The starting design is a 120-residue nanobody that sits against a largely helical surface of its target, a tail assembly chaperone from Roseobacteraceae. All structures and binding outcomes here are predictions, with no experiment behind them.

Target sequence: MDLNQLDMAEYAAAGAVLEVRHPATDEILMGDDKKPMTITLLGADSPAFKRAVQDIQAANQKRKNVSPAEQERNTVNALARATVGWSDNWTWDGQPFPYSPENCRRLYSERPWTRTQVDEFIADRANFFVKA

Starting design: EVQLVESGGGLVQPGGSLRLSCAASGFTIDGYYMAWFRQAPGKEREFVAESPSARRTNYGASVVGRFTMSRDDSKNTVYLQMNSLRAEDTAVYYCAAFAGLALPREYQYWGQGTLVTVSS

Co-folded model of the target and the binder:
């Protein structure tokens, strides 16, 4: 194996697809089209995510206390910066719920169970390594 | 005000069982990694179990097969069922919470702990 083939930052920046799971049953969530509901994510080794975390750490060093609400907002914002899209089959309140930065923050804020699925996915390098 | 309050500790004989509870207030545990750690006198704090969700749990090697962690997000509570207890399980057991961000994993909220003593 040539080390040029193991640039994990490059794999993380290329992104990967998470199939979202039901918070109680752990089965893959399906849209009305009977296809998996997915989120496309950058990995934790990606420059974009590393910058997001660094920005939060720098801001926190300038403050003595970070409230629970602020910490949750920081987590939501960092995960959103690692999110590049999701499948076309998302609905909310009977309406299409397309990817946008605003909708992404809404998802992670109002459906907190999504956050640990996303966080675990982006932290696992195996999810971003694509075997040729 | 964030609080994690452990309960259920006590004195138990070797081979016995205890069930610990951790009630959270000031935040909702949905969306958090919840965990149990323990610290025996004179030793470093040791990872026991972690639950990213109601269906997923990771265990430390010293307790796998004997301890079961669960969480009930609707009650804002996590549990640790400890079976087949041994003298070396004697420790103060702590509940902890971590909001995420892939690395590093540094638990932000901690309880005051509950003492478990395993002795004849």
């Amino acid at each position: 194996m040539d080390l040029n083939q193991l640039d994990m930052a490059e794999y993380a920046a290329a992104g990967a697809v998470l199939e979202v799971r039901h918070p109680a049953t752990d089965e893959i969530l399906m849209g009305d089209d009977k296809k998996p509901m997915t989120i496309t994510l950058l990995g934790a080794d990606s420059p974009a995510f590393k910058r997001a975390v660094q920005d939060i750490q720098a801001a926190n060093q300038k403050r003595k206390n970070v409230s629970p609400a602020e910490q949750e907002r920081n987590t939501v914002n960092a995960l959103a910066r690692a999110t590049v899209g999701w499948s076309d089959n998302w609905t909310w309140d009977g309406q299409p719920f397309p990817y946008s930065p605003e909708n992404c923050r809404r998802l992670y804020s109002e459906r907190p169970w999504t956050r640990t699925q996303v966080d675990e996915f982006i932290a696992d390098r195996a999810n971003f390594f694509v075997k040729a | 005000e964030v609080q994690l309050v452990e309960s259920g500790g006590g004195l138990v004989q070797p081979g016995g069982s205890l069930r610990l509870s951790c009630a959270a207030s000031g935040f909702t545990i949905d969306g958090y990694y919840m965990a149990w750690f323990r610290q025996a006198p004179g030793k470093e704090r040791e990872f026991v179990a972690e639950s990213p969700s109601a269906r997923r749990t990771n265990y430390g090697a010293s307790v796998v097969g004997r301890f079961t962690m669960s969480r009930d997000d609707s009650k804002n509570t996590v549990y640790l069922q400890m079976n087949s207890l041994r003298a070396e399980d004697t420790a103060v057991y702590y509940c902890a919470a971590f909001a995420g961000l892939a690395l590093p994993r540094e638990y932000q909220y901690w309880g005051q702990g509950t003492l478990v003593t395993v002795s004849s």

In the binder's first loop, CDR1, Asp30 rests on target Pro112 and Trp113, while Tyr32 and Tyr33 hydrogen-bond to target Glu72 and Asp119, respectively. In CDR2, Arg56 forms a salt bridge with target Glu120. In CDR3, Leu101 and Ala102 bond to target Asp119 through their backbones, and Gln108 meets target Gln71. All mutations are in the binder.

Problem: Tyr32 lies against target Glu72 and bonds to it. Does tyrosine 32 to tryptophan leave predicted binding intact?

Solution: Yes, and it improves it. Trp32 keeps the bond and also covers target Pro68 and Gln71, probably because its larger ring spans more of the helix. The mutation is kept.

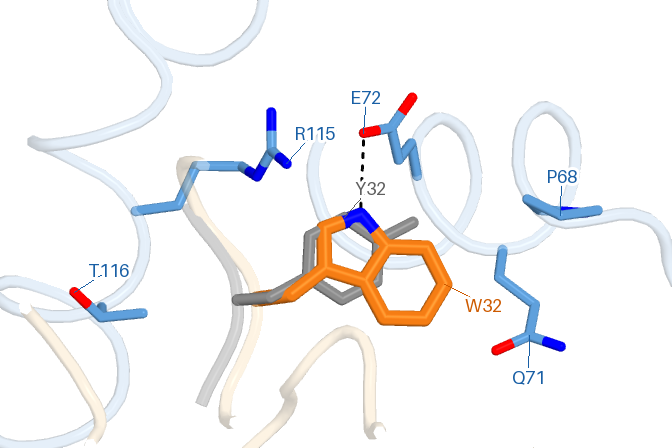
Tyrosine 32 to tryptophan, with the old side chain gray, the new one orange, and target residues including Pro68, Gln71 and Glu72 blue. Only one of the repeated predictions is pictured each time, with dashes for its possible hydrogen bonds; the text follows the consensus of the predictions, so the two can differ.

Problem: In CDR3, Tyr109 touches target Pro68 and bonds to target Gln71 and the Val66 backbone. Does tyrosine 109 to isoleucine send predicted binding up, down or leave it flat?

Solution: Flat. Ile109 retains only the Pro68 contact, suggesting that those hydrogen bonds add little. Tyrosine stays.

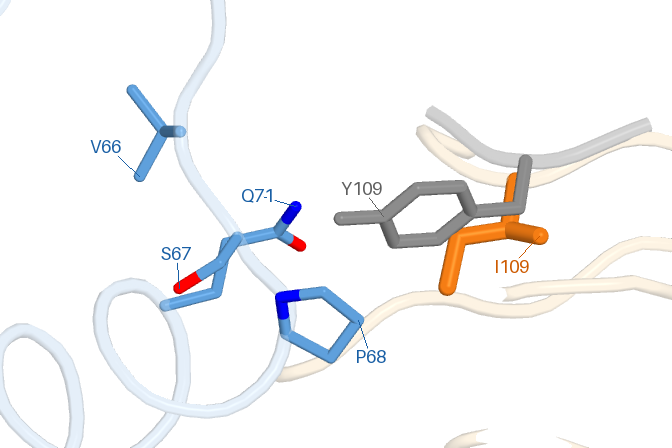
Tyrosine 109 to isoleucine, beside target Val66, Pro68 and Gln71.

Problem: A mutant combines tryptophan 32 to asparagine, alanine 99 to tyrosine, glutamine 108 to histidine and tyrosine 109 to glutamate. All four original residues contact target Gln71. Is the predicted effect beneficial, detrimental or neutral?

Solution: Strongly detrimental. Tyr99 reaches target Pro68 and Gln71, but Asn32 and His108 only graze the target, and Glu109 makes no lasting contact. Losing two aromatic residues may be responsible, though no mutation is isolated. The set is dropped.

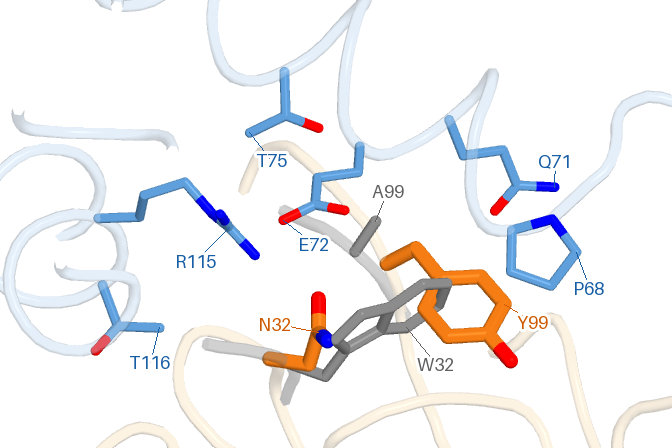
Tryptophan 32 to asparagine and alanine 99 to tyrosine, near target Pro68, Gln71 and Glu72.

Problem: Consider isoleucine 29 to phenylalanine, threonine 57 to isoleucine, proline 104 to leucine and glutamine 108 to serine. Of these loop residues, only Gln108 steadily contacts the target, at Gln71. What happens to predicted binding?

Solution: It increases. Leu104 in CDR3 settles onto target Val53, Ile56 and Gln57, Ser108 keeps the bond to Gln71, and Phe29 and Ile57 stay off the interface. Leucine's new hydrophobic contact is a plausible but unproven cause. All four carry forward.

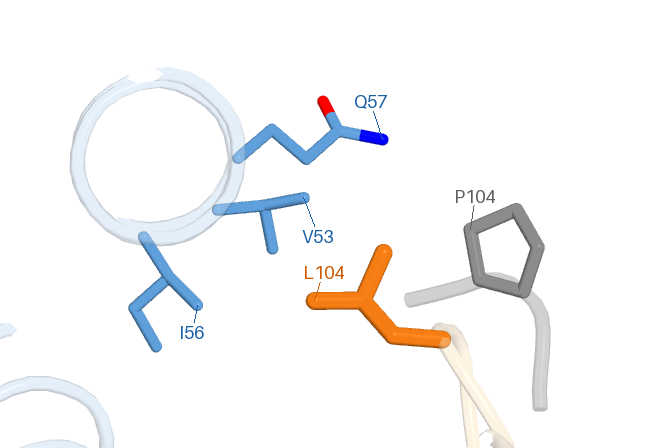
Proline 104 to leucine, beside target Val53, Ile56 and Gln57.

Problem: Ser108 now hydrogen-bonds to target Gln71. Does serine 108 to histidine preserve predicted binding?

Solution: Yes, it is essentially untouched. His108 leans on Gln71 without the bond, and binder Tyr109 gains a bond to that residue, apparently an even trade. Serine stays.

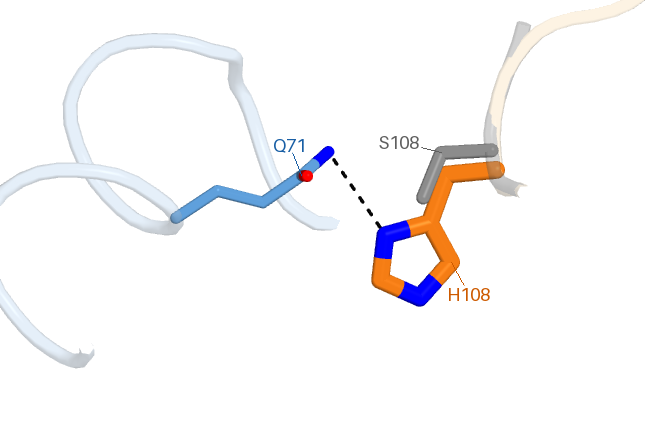
Serine 108 to histidine, beside target Gln71.

Problem: Trp32 covers target Pro68, Gln71 and Glu72. Up, down or flat: how does tryptophan 32 to tyrosine affect modelled binding?

Solution: Down. Tyr32 merely brushes the target and lacks the Glu72 bond, which supports the idea that the larger ring fits better. Tryptophan is retained.

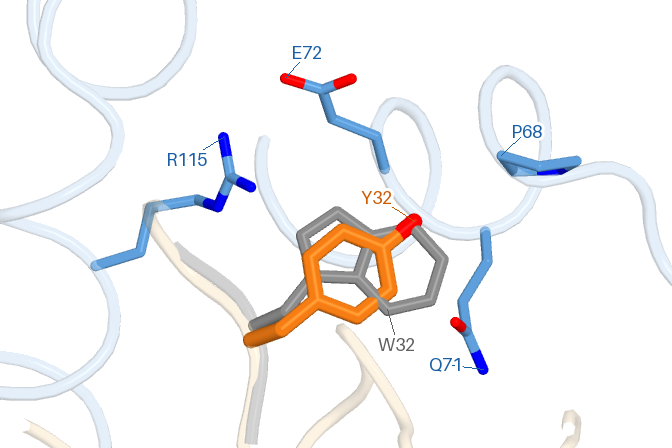
Tryptophan 32 to tyrosine, near target Pro68, Gln71 and Glu72.

Problem: A mutant has aspartate 30 to leucine, tyrosine 33 to isoleucine, alanine 99 to methionine and glycine 100 to leucine. Beforehand, Asp30 bonds to target Trp113, Tyr33 to target Asp119, and Ala99 to target Gln71 and Thr75, while Gly100 skims the surface. Is this expected to be beneficial, detrimental or neutral?

Solution: Severely detrimental, and the set is discarded. No reliable bound structure emerges, so contacts cannot explain the result.

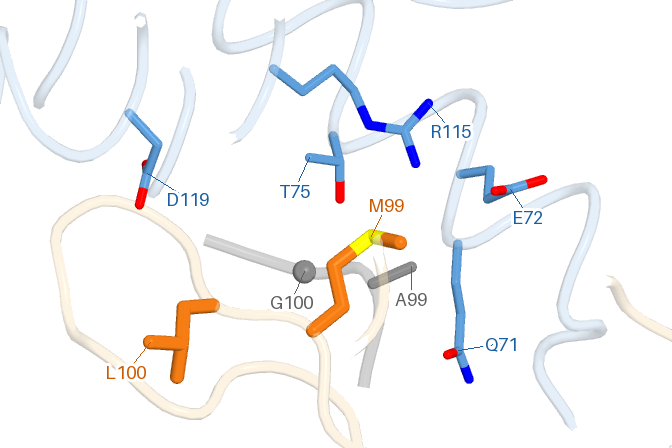
Alanine 99 to methionine and glycine 100 to leucine, with target Gln71, Thr75 and Asp119.

Problem: Ser108 offers target Gln71 only a hydrogen bond. What happens to computed binding with serine 108 to glutamine?

Solution: It increases. The restored Gln108 both bonds to Gln71 and packs against it, whereas serine and histidine each do just one. That may explain the gain, along with new contacts from binder Tyr33 and Leu101 to target Asp119. This becomes the best design so far.

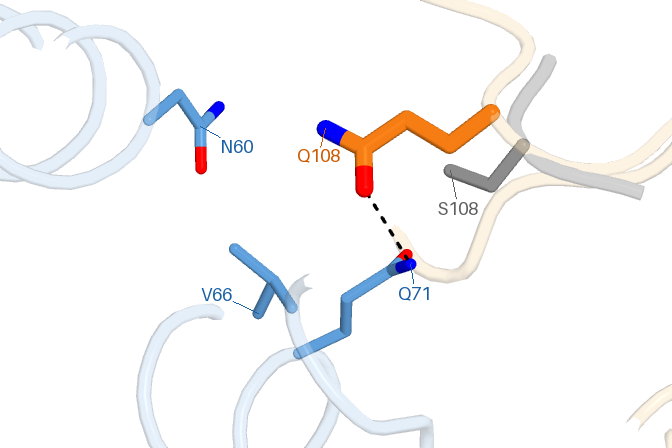
Serine 108 to glutamine, near target Asn60, Val66 and Gln71.

Problem: Take phenylalanine 27 to asparagine, threonine 28 to asparagine, arginine 55 to lysine and alanine 99 to valine. The old residues touch target Pro68, Glu72 (faintly), Ala24 and Gln71, respectively. Does predicted binding remain intact?

Solution: No, it is impaired. Lys55 shifts to target Thr25 and Asp26, and Asn27 loses Pro68. Asn28 and Val99 engage Glu72 while binder Trp32 lets go of it. The lost aromatic contacts may outweigh the new ones. None of the four is kept.

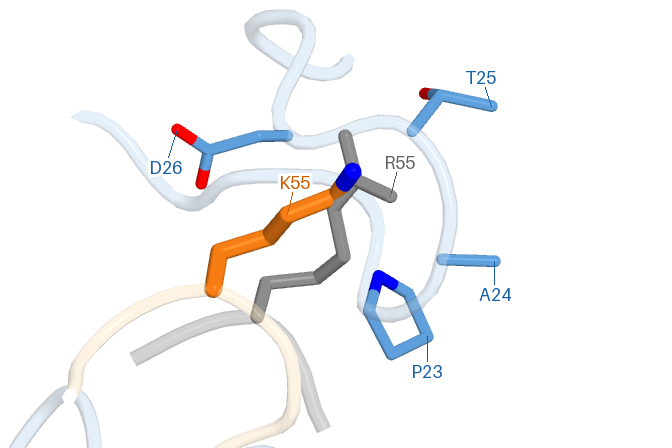
Arginine 55 to lysine, beside target Ala24, Thr25 and Asp26.

Problem: Tyr33 lies across target Thr116, Asp119 and Glu120, bonding to Asp119. With tyrosine 33 to leucine, is predicted binding up, down or flat?

Solution: Far down. Leu33 finds no stable contact, probably because it is shorter and has no hydroxyl to offer this polar patch. Tyrosine remains.

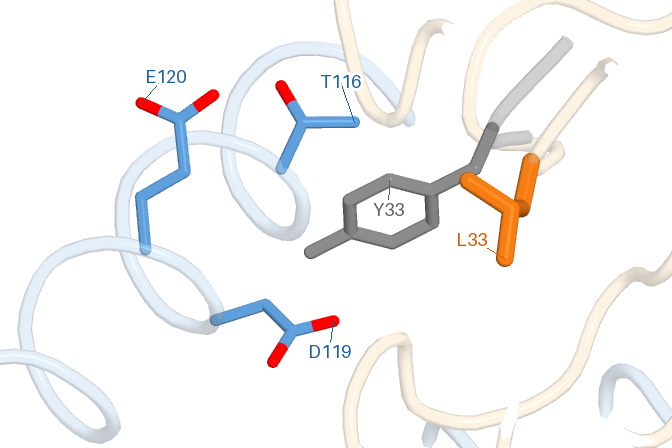
Tyrosine 33 to leucine, beside target Thr116, Asp119 and Glu120.

Problem: A mutant joins aspartate 30 to isoleucine, tyrosine 33 to lysine, arginine 56 to glutamine and alanine 99 to glutamine. The old contacts include target Pro112, Asp119, Glu120 and Gln71, respectively. Which prediction fits: beneficial, detrimental or neutral?

Solution: Detrimental, by a wide margin, and the set is dropped. The binder cannot be placed with confidence, so blaming the loss of Tyr33 or the Arg56 salt bridge is conjecture.

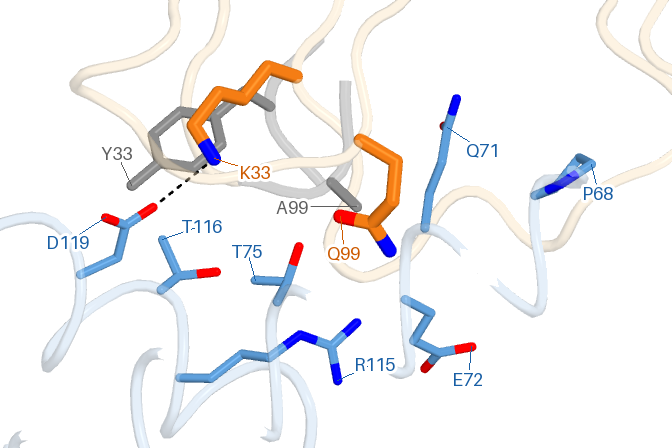
Alanine 99 to glutamine and tyrosine 33 to lysine, with target Gln71, Thr116 and Asp119.

Problem: Consider phenylalanine 27 to leucine, glycine 31 to leucine, alanine 99 to valine and tyrosine 109 to asparagine. Phe27 and Tyr109 touch target Pro68, Ala99 touches target Gln71, and Gly31 brushes the helix around target Trp113. What happens to predicted binding?

Solution: It decreases sharply, and none is adopted. Leucine might crowd position 31, but the modelled complex is too uncertain to show a cause.

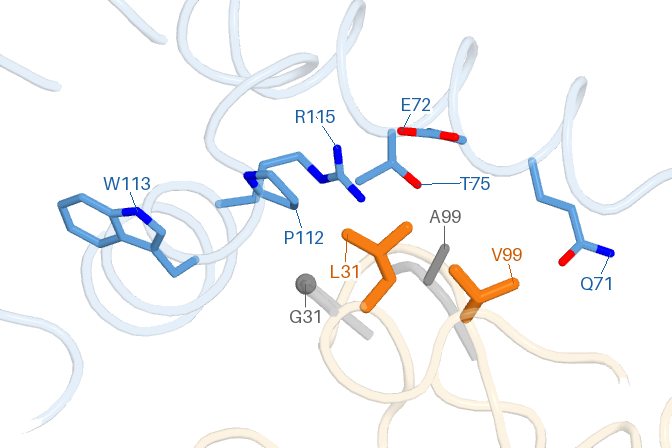
Alanine 99 to valine and glycine 31 to leucine, with target Gln71, Pro112 and Trp113.

Problem: Gly100 in CDR3 lightly touches target Thr75 and Asp119. Does glycine 100 to aspartate leave computed binding intact?

Solution: No, it impairs it greatly. Asp100 contacts target Gln71 and bonds to it through its own backbone, but binder Leu101 loses its packing against Asp119. Added bulk and a negative charge near that acidic residue are likely causes. Glycine stays.

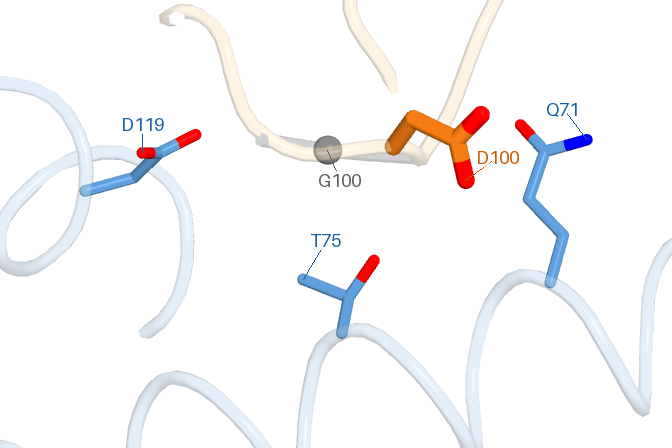
Glycine 100 to aspartate, near target Gln71, Thr75 and Asp119.

Problem: With binder Gln108 restored, Trp32 still covers target Pro68, Gln71 and Glu72. Up, down or flat: how does tryptophan 32 to tyrosine affect predicted binding now?

Solution: Steeply down. Tyr32 only grazes target Glu72 and Thr116, and binder Val2 and Phe27 both lose Pro68. Tryptophan, which is kept, may also help seat its neighbours.

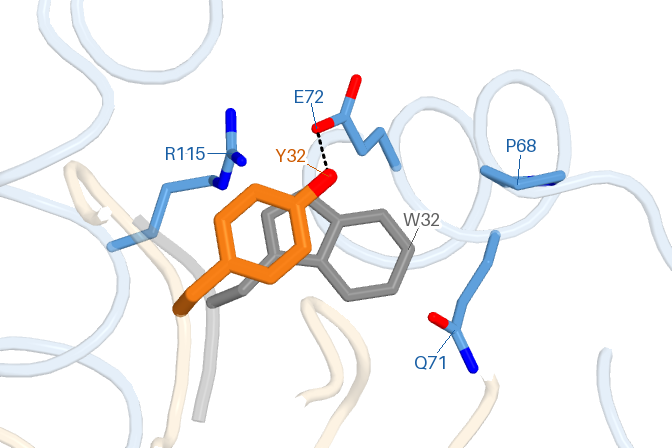
Tryptophan 32 to tyrosine, with target Pro68, Gln71, Glu72 and Arg115.

Problem: Leu104 rests on target Val53 and Gln57. Is leucine 104 to tryptophan predicted to be beneficial, detrimental or neutral?

Solution: Highly detrimental. Trp104 meets target Phe49 and Val53, but binder Phe27 loses target Pro68, and binder Tyr33 loses packing against target Asp119 and Glu120. The bulky ring may shift the whole binder. Leucine is retained.

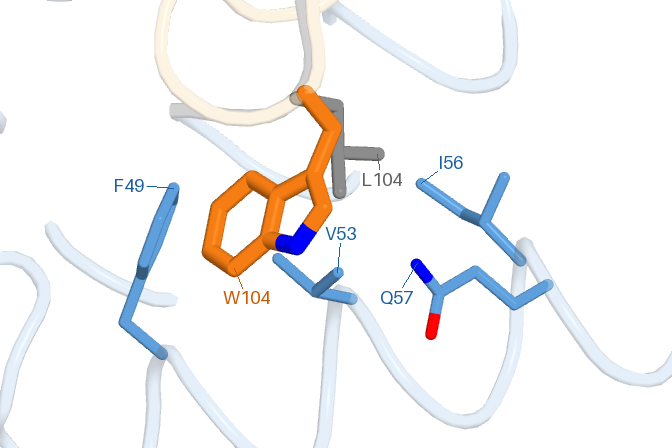
Leucine 104 to tryptophan, beside target Phe49, Val53 and Gln57.

Problem: A mutant carries threonine 28 to histidine, glycine 31 to tyrosine, tryptophan 32 to threonine and arginine 55 to threonine. Thr28 and Gly31 scarcely reach the target, Trp32 covers target Pro68, Gln71 and Glu72, and Arg55 touches target Ala24. What happens to modelled binding?

Solution: It decreases greatly. Tyr31 reaches target Pro112, but the other three new residues make no lasting contact. Removing Trp32 probably contributes, given the single mutants there. The set is discarded.

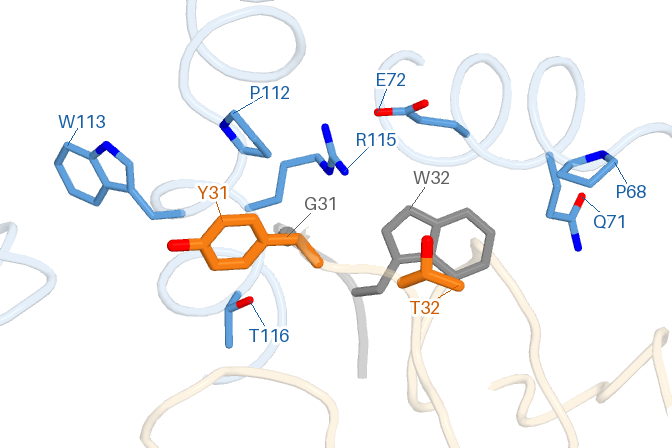
Glycine 31 to tyrosine and tryptophan 32 to threonine, near target Pro68, Glu72 and Pro112.

The best design overall carries isoleucine 29 to phenylalanine, tyrosine 32 to tryptophan, threonine 57 to isoleucine and proline 104 to leucine. Its interface is confidently modelled, and it is predicted to bind far better than the start.

Final design: EVQLVESGGGLVQPGGSLRLSCAASGFTFDGWYMAWFRQAPGKEREFVAESPSARRINYGASVVGRFTMSRDDSKNTVYLQMNSLRAEDTAVYYCAAFAGLALLREYQYWGQGTLVTVSS

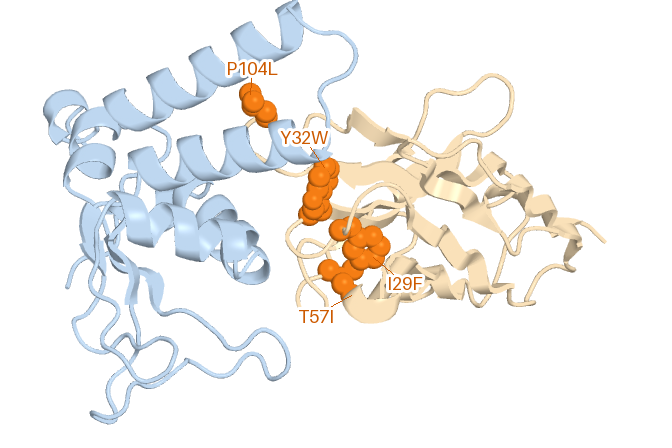
The final complex, with the target pale blue, the binder pale orange and the side chains that differ from the start as orange spheres.

Against this target, the predictions favor two aromatic anchors in CDR1: tryptophan at 32 across target Pro68, Gln71 and Glu72, and tyrosine at 33 bonding to target Asp119. In CDR3, they favor glycine at 100 and glutamine at 108, which both packs and bonds with target Gln71. At 104 they favor a moderate hydrophobic side chain, leucine, near target Val53, although its gain over proline is never isolated. Binder Arg56 pairs with target Glu120, and binder Leu101 occupies a hydrophobic patch around target Phe49 and Leu79, but neither is tested alone. Position 109 tolerates isoleucine.

The predictions disfavor shrinking either aromatic anchor, putting aspartate at 100, or enlarging 104 to tryptophan. New contacts appear to be a poor bargain when they loosen the hold of Trp32 or cost Tyr33 much of its packing.